# A nanobody against a Burkholderiales response regulator

The most distinctive residue of this site is a strand aspartate that offers both its backbone and its carboxylate to a binder, close to a helix rich in glutamate. The target is a two-component system response regulator from Burkholderiales, possibly just one domain of it. Every structure here is computed, and each mutation's effect is inferred from those models rather than measured.

Target: MRTLFVEDNAELREQIGELLAEEGLAVVDCDCAEDALRLYTTQRFDLVITDVSLPQMSGIDLARAILRAQPGAWVVFLSGYALGENLSSFGPHVRALLKPFELEQLQALVEAVRASCSLRA

Starting nanobody: QVQLVESGGGLVQAGDSLRLSCAASGRTLSFLLQGWFRQALGKEREFVAVINVIDDSTYYTDSVKGRFTISRDNAKNTVYLQMNSLKPEDTAVYYCARALWIRNGRYDIVDGYDYWGQGTQVTVSS

This is the structural model for those sequences.
Amino acid sequence: MRTLFVEDNAELREQIGELLAEEGLAVVDCDCAEDALRLYTTQRFDLVITDVSLPQMSGIDLARAILRAQPGAWVVFLSGYALGENLSSFGPHVRALLKPFELEQLQALVEAVRASCSLRA
Amino acid sequence: QVQLVESGGGLVQAGDSLRLSCAASGRTLSFLLQGWFRQALGKEREFVAVINVIDDSTYYTDSVKGRFTISRDNAKNTVYLQMNSLKPEDTAVYYCARALWIRNGRYDIVDGYDYWGQGTQVTVSS
């Protein structure tokens, strides 16, 4: 699964990037939403994982731009706080992981995306 | 851990061809980027070529385009660099490198690679 991962903190980006790669995801990371949107429009991604708190353009702004173009896209927010009950208003495949999260939560989410991608293949 | 081992270097004449190989051993990991860098005496290590394992897209530094070809054999976990029309300026230690993921959307920077081979010398005489 080709995955776009967006995190502005360099140390956290390295740590989470390694976890995602070890789960078998084909990860491309970047440190801001603007570069993420450029990558998304020039490459194919099965999954977007974005921190909510990004400099300038937020992860929420990024997700809205992606979902406007591809309403069925898989988008996972990484957040230090609960985002409330409105994730379904973004799209059918929008999820959140509350930081700090357990490895098992990440694995379950990856498995759900894999199952969805297999049905579409 | 993972070890990368280059082979196929040597002394050749300008215009000759060489094929470098890079085999991985140790833990089985899915590397997204598999590529080659080189370092000439007294210079910084520079990008040569890379293949993205997902879609087999390839990228080359300008000075080798049309002369060098990167390829891989997935069954042997091996990456090759076919070097044709070699020039004296291609003289360098060639390093294979692999990355688990693509950092900053970049393929061509040393800091983006997790694993490195020991290097193999390629010397091209006039």

Numbering is sequential along each chain, not an antibody scheme. That aspartate is the target's D29. The nanobody's CDR3 pairs with its strand through the backbones of I102, N104 and G105, while W101 lies between strand and helix and R103 forms a salt bridge with target E14. Each candidate mutates the current lead, initially the starting nanobody.

## Candidate 1: L32F

L32F is predicted to weaken binding. The CDR1 leucine packs against target A26, and with phenylalanine the complex has no reliable pose. A rigid ring may fit poorly against this strand.

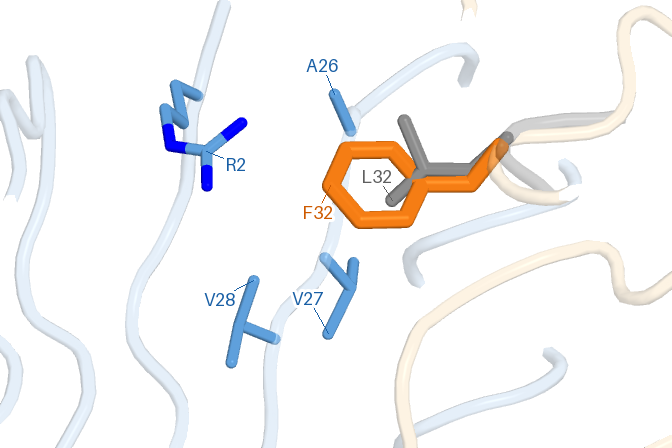
L32F overlaid on the earlier pose near target A26 and V27, with the old side chain gray, the new one orange and target residues blue. Each close-up shows one of several predicted models, with close polar atoms joined by dashes; the description keeps to bonds found in a majority of the models.

## Candidate 2: I54L and W101F

Set against the current lead, I54L with W101F is a weaker predicted binder. I54 in CDR2 rests on target A26, while W101 covers target E14, G17, E18 and V27 and hydrogen-bonds to D29. Phenylalanine lacks that donor, but with two mutations and no dependable pose, the cause is uncertain.

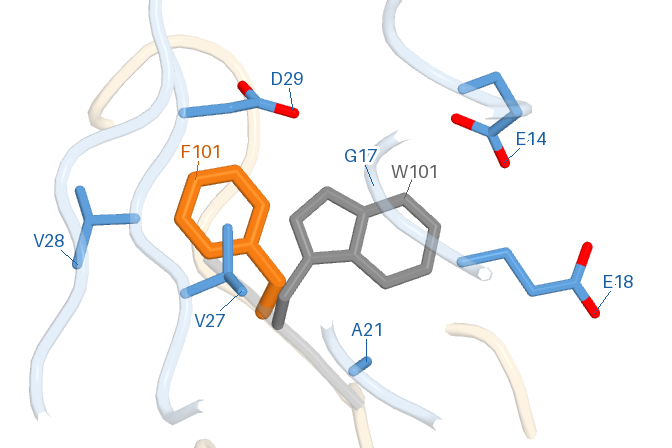
W101F overlaid on the earlier pose near target E14, E18 and D29.

## Candidate 3: L32M and I102R

For L32M with I102R, the computed verdict is a loss. Both replace hydrophobic contacts with the target strand, L32 on A26 and I102 on V28. Arginine may suit a valine neighbour poorly, although the uncertain pose cannot separate the two effects.

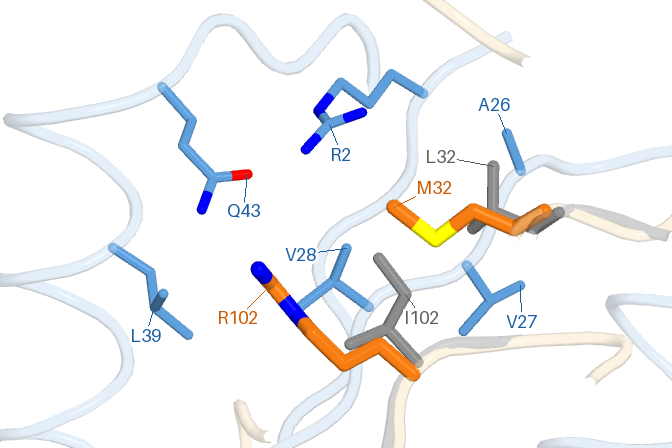
L32M and I102R overlaid on the earlier pose near target A26 and V28.

## Candidate 4: L100Y

L100Y likely loses on predicted binding. This CDR3 leucine only grazes A21 on the target helix, and tyrosine leaves the complex without a settled pose. So light a contact does little to explain the loss.

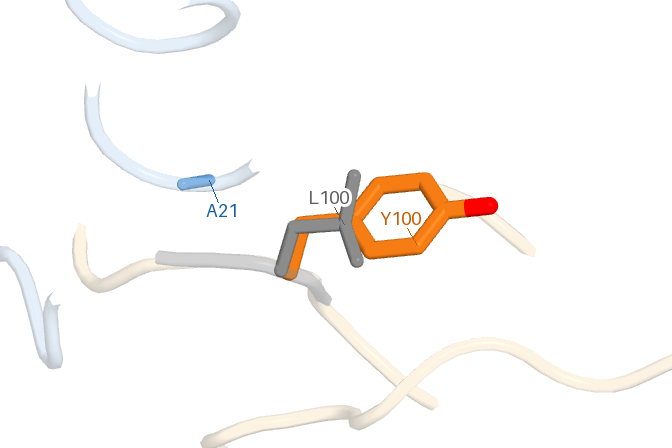
L100Y beside target A21.

## Candidate 5: L100G and N104R

Together, L100G and N104R reduce modelled binding. Glycine removes the side chain near target A21, and arginine replaces a CDR3 residue whose backbone bonds to target D29. Either could unsettle the loop, and no convincing pose emerges.

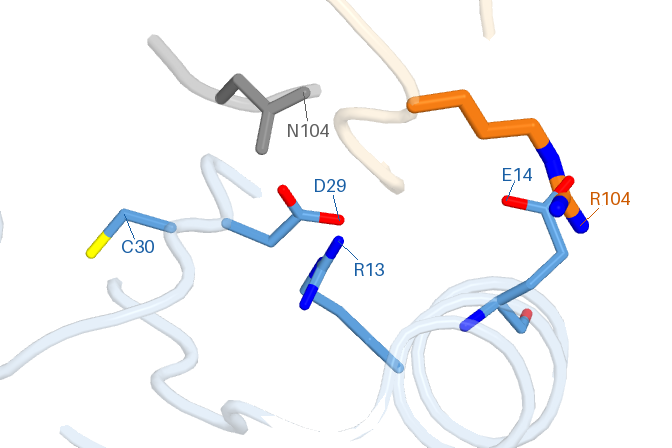
N104R overlaid on the earlier pose near target D29 and C30.

## Candidate 6: L100R

Predicted affinity rises with L100R. Where leucine merely brushed target A21, arginine forms salt bridges with target E18 and E22. Reach and positive charge seem to be what this acidic helix rewards, and tyrosine and glycine supply no such charge. This becomes the current lead.

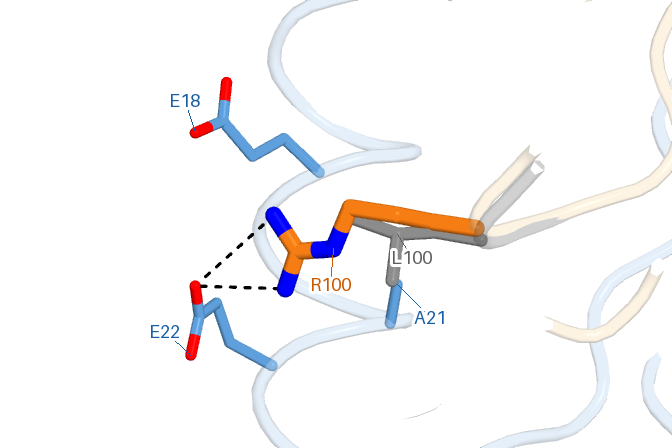
L100R with target E18, A21 and E22.

## Candidate 7: R100N

The R100N variant is a far weaker predicted binder than the current lead. Short, neutral asparagine cannot reproduce the salt bridges to target E18 and E22, and the pose becomes unreliable. That supports the charge explanation.

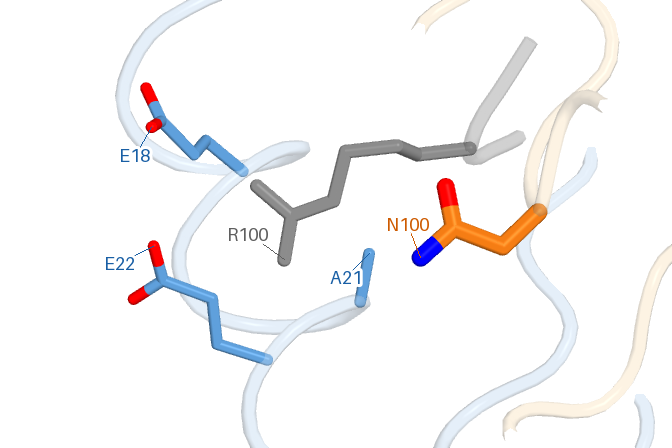
R100N with target E18, A21 and E22.

## Candidate 8: D55S and N104T

D55S with N104T comes out as a large predicted loss, with no trustworthy pose. In the lead, D55 of CDR2 forms a salt bridge with target R2, and N104 pairs with the backbone of target D29. Serine gives up the charge and branched threonine may strain the loop; either could be responsible.

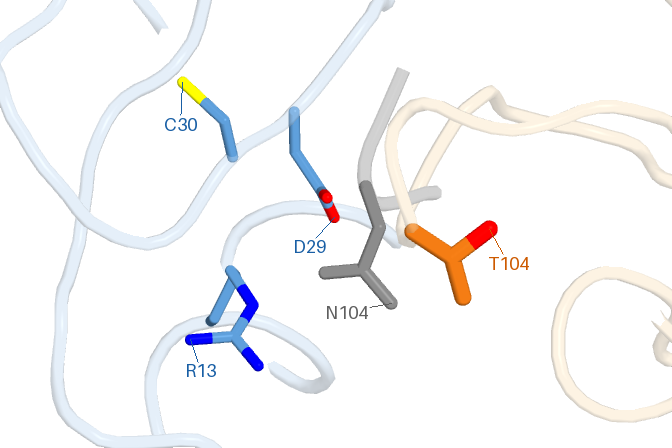
N104T overlaid on the earlier pose near target D29 and C30.

## Candidate 9: W101R

W101R likely ties with the current lead on predicted binding. Arginine keeps tryptophan's packing on target G17 and V27, drops the E18 contact, forms salt bridges with E14 and D29, and hydrogen-bonds to the E14 backbone. Nanobody L32 also reaches target V27, and nanobody D114 no longer sits close to the like charge of E14. The new charge pairs may simply offset the lost ring surface. The lead keeps W101.

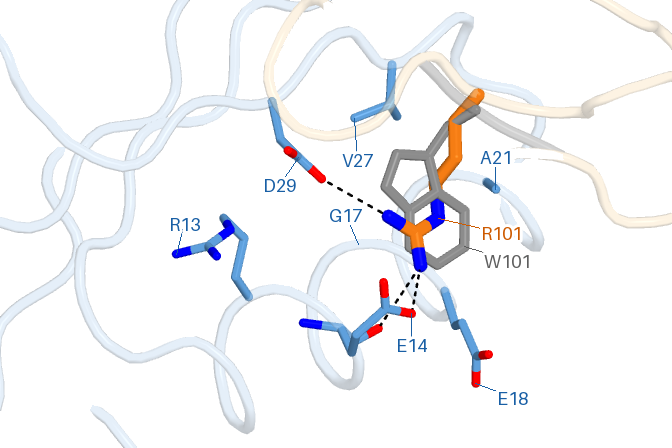
W101R among target E14, G17, V27 and D29.

## Candidate 10: I54L and Y107E

I54L and Y107E together improve modelled binding greatly. Leucine retains target A26 and adds packing on R2, whereas CDR3 position 107 has no persistent target contact before or after. Nanobody R103 now packs on target E14, and the close approach of nanobody D114 to E14 disappears. These modest shifts do not fully explain the gain, and neither mutation is isolated. Both carry forward.

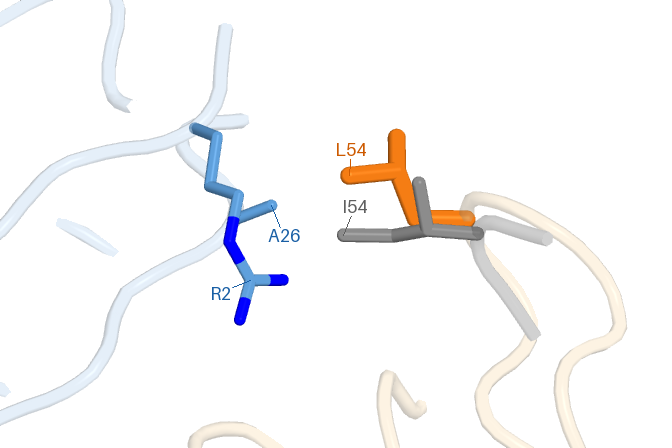
I54L with target R2 and A26.

## Candidate 11: S30R and V110E

Predicted affinity falls sharply with S30R and V110E, and the pose is no longer dependable. Neither S30 in CDR1 nor V110 in CDR3 holds a steady target contact in the lead, so the contacts offer no explanation.

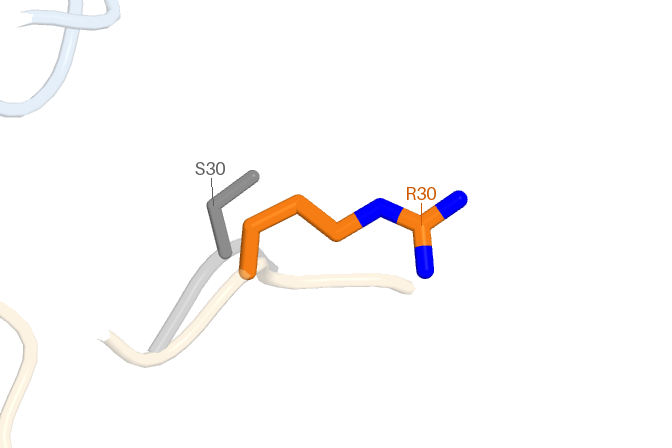
S30R overlaid on the earlier pose, with no target residue near enough to draw.

## Candidate 12: W101K and N104K

Set against the current lead, W101K with N104K is a much weaker predicted binder. K101 trades tryptophan's broad packing for salt bridges to target E14 and D29, retaining G17 and V27, while K104 keeps its backbone pairing and adds packing on target C30 and L39. However, nanobody R100 loses target E18, L54 loses A26, and G105 loses its backbone bond to D29. Attractive local contacts may come at a cost across the interface.

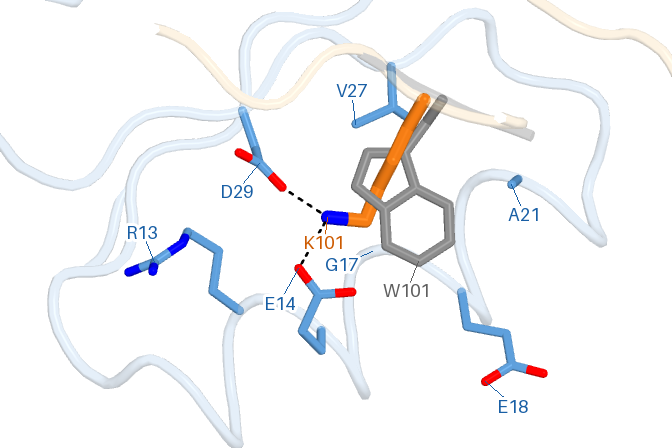
W101K among target E14, G17, V27 and D29.

## Candidate 13: W101R and D108F

For W101R with D108F, the computed verdict is a gain. Replacing tryptophan's hydrogen bond to target D29, arginine forms salt bridges with both E14 and D29 and bonds to the R13 backbone, still packing on G17 and V27. CDR3 position 108 has no lasting target contact in either form. Nanobody N104 gains packing on target C30 and L39 but loses one bond to D29, R103 shifts its packing from E14 to D29, and L54 leaves A26.

W101R alone was neutral in an earlier lead, so the gain may involve D108F or the mutations adopted since. Both carry forward.

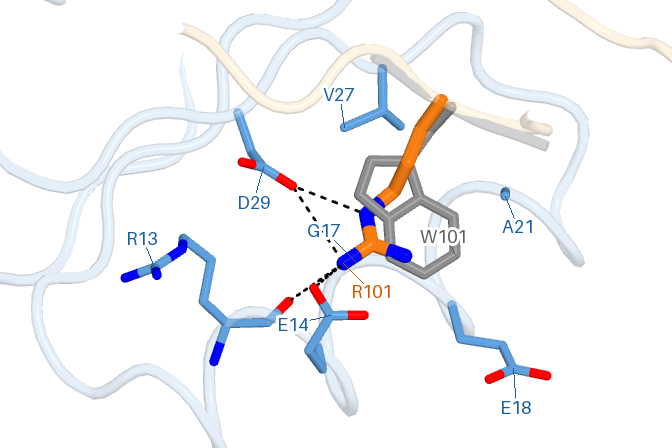
W101R among target R13, E14, V27 and D29.

## Candidate 14: R101S

R101S likely loses by a wide margin on predicted binding. Serine is too short to span target E14 and D29 or to cover G17 and V27, which plausibly explains why no firm pose remains.

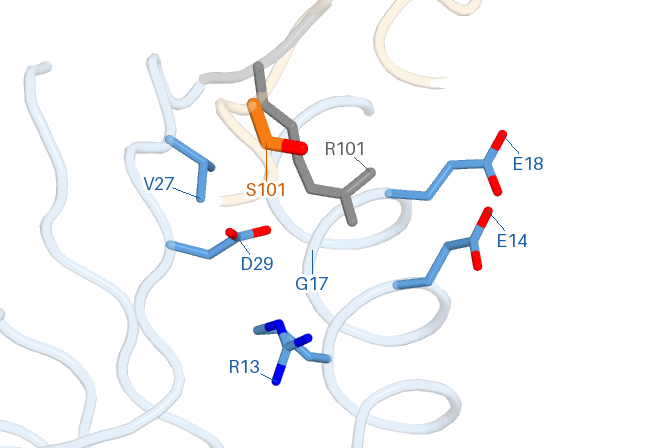
R101S near target E14, G17, V27 and D29.

## Candidate 15: R27M

R27M reduces modelled binding. The CDR1 arginine forms a salt bridge with target E22, whereas methionine finds no steady partner. Since methionine is also long and flexible, the missing charge is the likely cause.

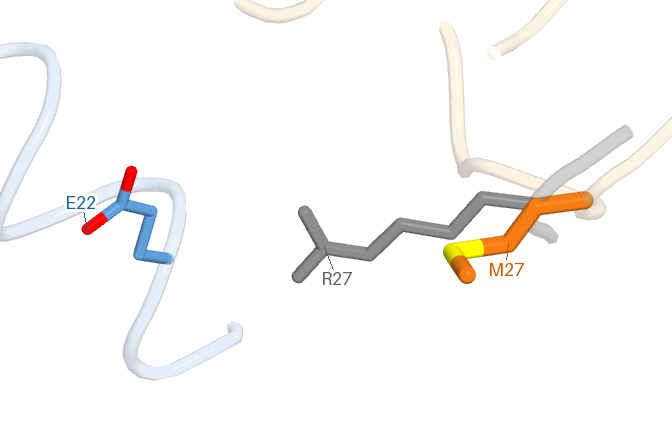
R27M beside target E22.

## Candidate 16: L54I and N104G

Predicted affinity drops steeply with L54I and N104G. Isoleucine still packs on target R2 and glycine keeps the backbone pairing with D29, but the packing on target C30 and L39 goes, as does nanobody R100's on A21. Lost packing and a looser CDR3 could explain this, though the reversion at 54 may contribute.

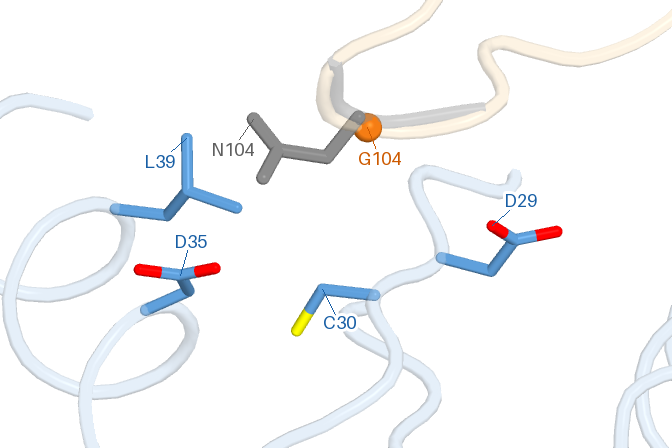
N104G near target D29, C30 and L39.

## Candidate 17: R101A

The R101A variant is a far weaker predicted binder, without a reliable pose. Like serine, alanine gives up both the salt bridges to target E14 and D29 and the bulk over G17 and V27. Tryptophan's earlier tie with arginine suggests that size and hydrogen bonding matter here, beyond charge alone.

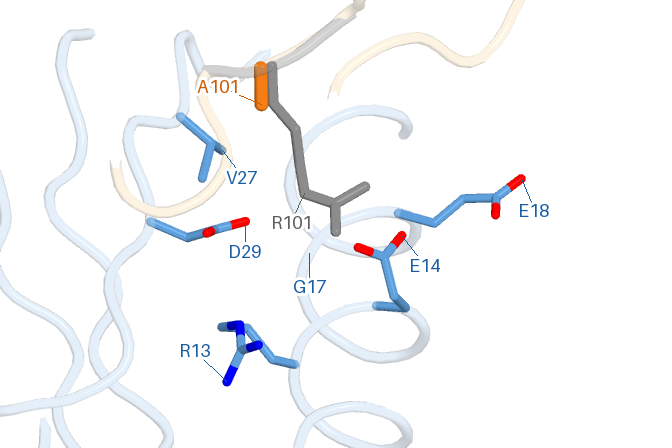
R101A overlaid on the earlier pose near target E14, V27 and D29.

## Candidate 18: I102T and N104P

I102T with N104P comes out as a large predicted loss, and the pose is uncertain. Both positions pair with the target strand's backbone. Threonine offers target V28 less hydrophobic surface, and proline has no amide hydrogen and constrains the loop near D29. Either could disturb the pairing.

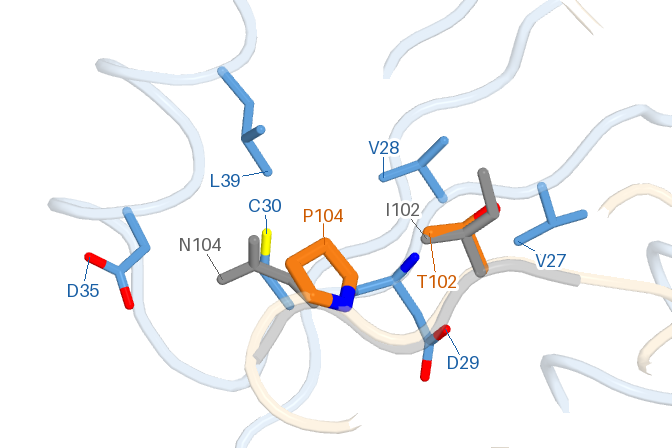
I102T and N104P near target V28, D29 and C30.

## What this target wants

The best design is candidate 13, carrying I54L, L100R, W101R, Y107E and D108F. Its modelled interface is confident, and its predicted binding is far better than at the start.

Final nanobody: QVQLVESGGGLVQAGDSLRLSCAASGRTLSFLLQGWFRQALGKEREFVAVINVLDDSTYYTDSVKGRFTISRDNAKNTVYLQMNSLKPEDTAVYYCARARRIRNGREFIVDGYDYWGQGTQVTVSS

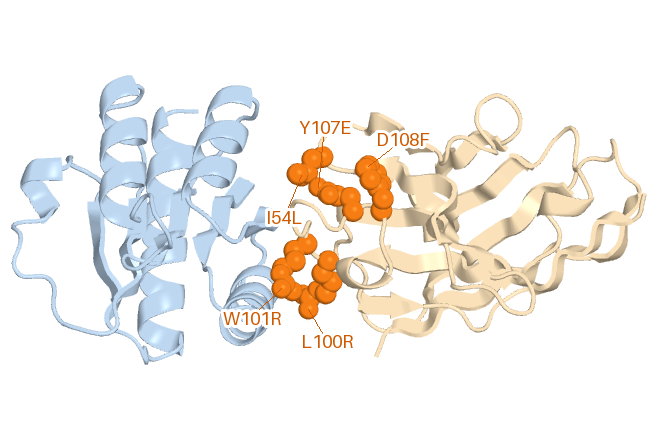
The final complex, with the target pale blue, the nanobody pale orange and the side chains that differ from the start as orange spheres.

The predictions favor a CDR3 that pairs with the target strand at V27 and D29, with I102 packing on V28 and N104 on C30 and L39. Every candidate altering either nanobody residue does worse, though always alongside another mutation.

They also favor long, positive side chains facing the acidic helix: nanobody R27 and R100 toward target E22, and R103 toward E14. Position 101 does best with a large hydrogen-bond donor, arginine or tryptophan, reaching target D29. At the edge, leucines at nanobody positions 32 and 54 pack on target A26 and R2, respectively. E107 and F108 accompany gains, but their own contributions are unresolved.

The changes to avoid, on these predictions, are small residues at 101, loss of charge at 27 or 100, phenylalanine at 32, and anything likely to disturb the backbone pairing with the target strand.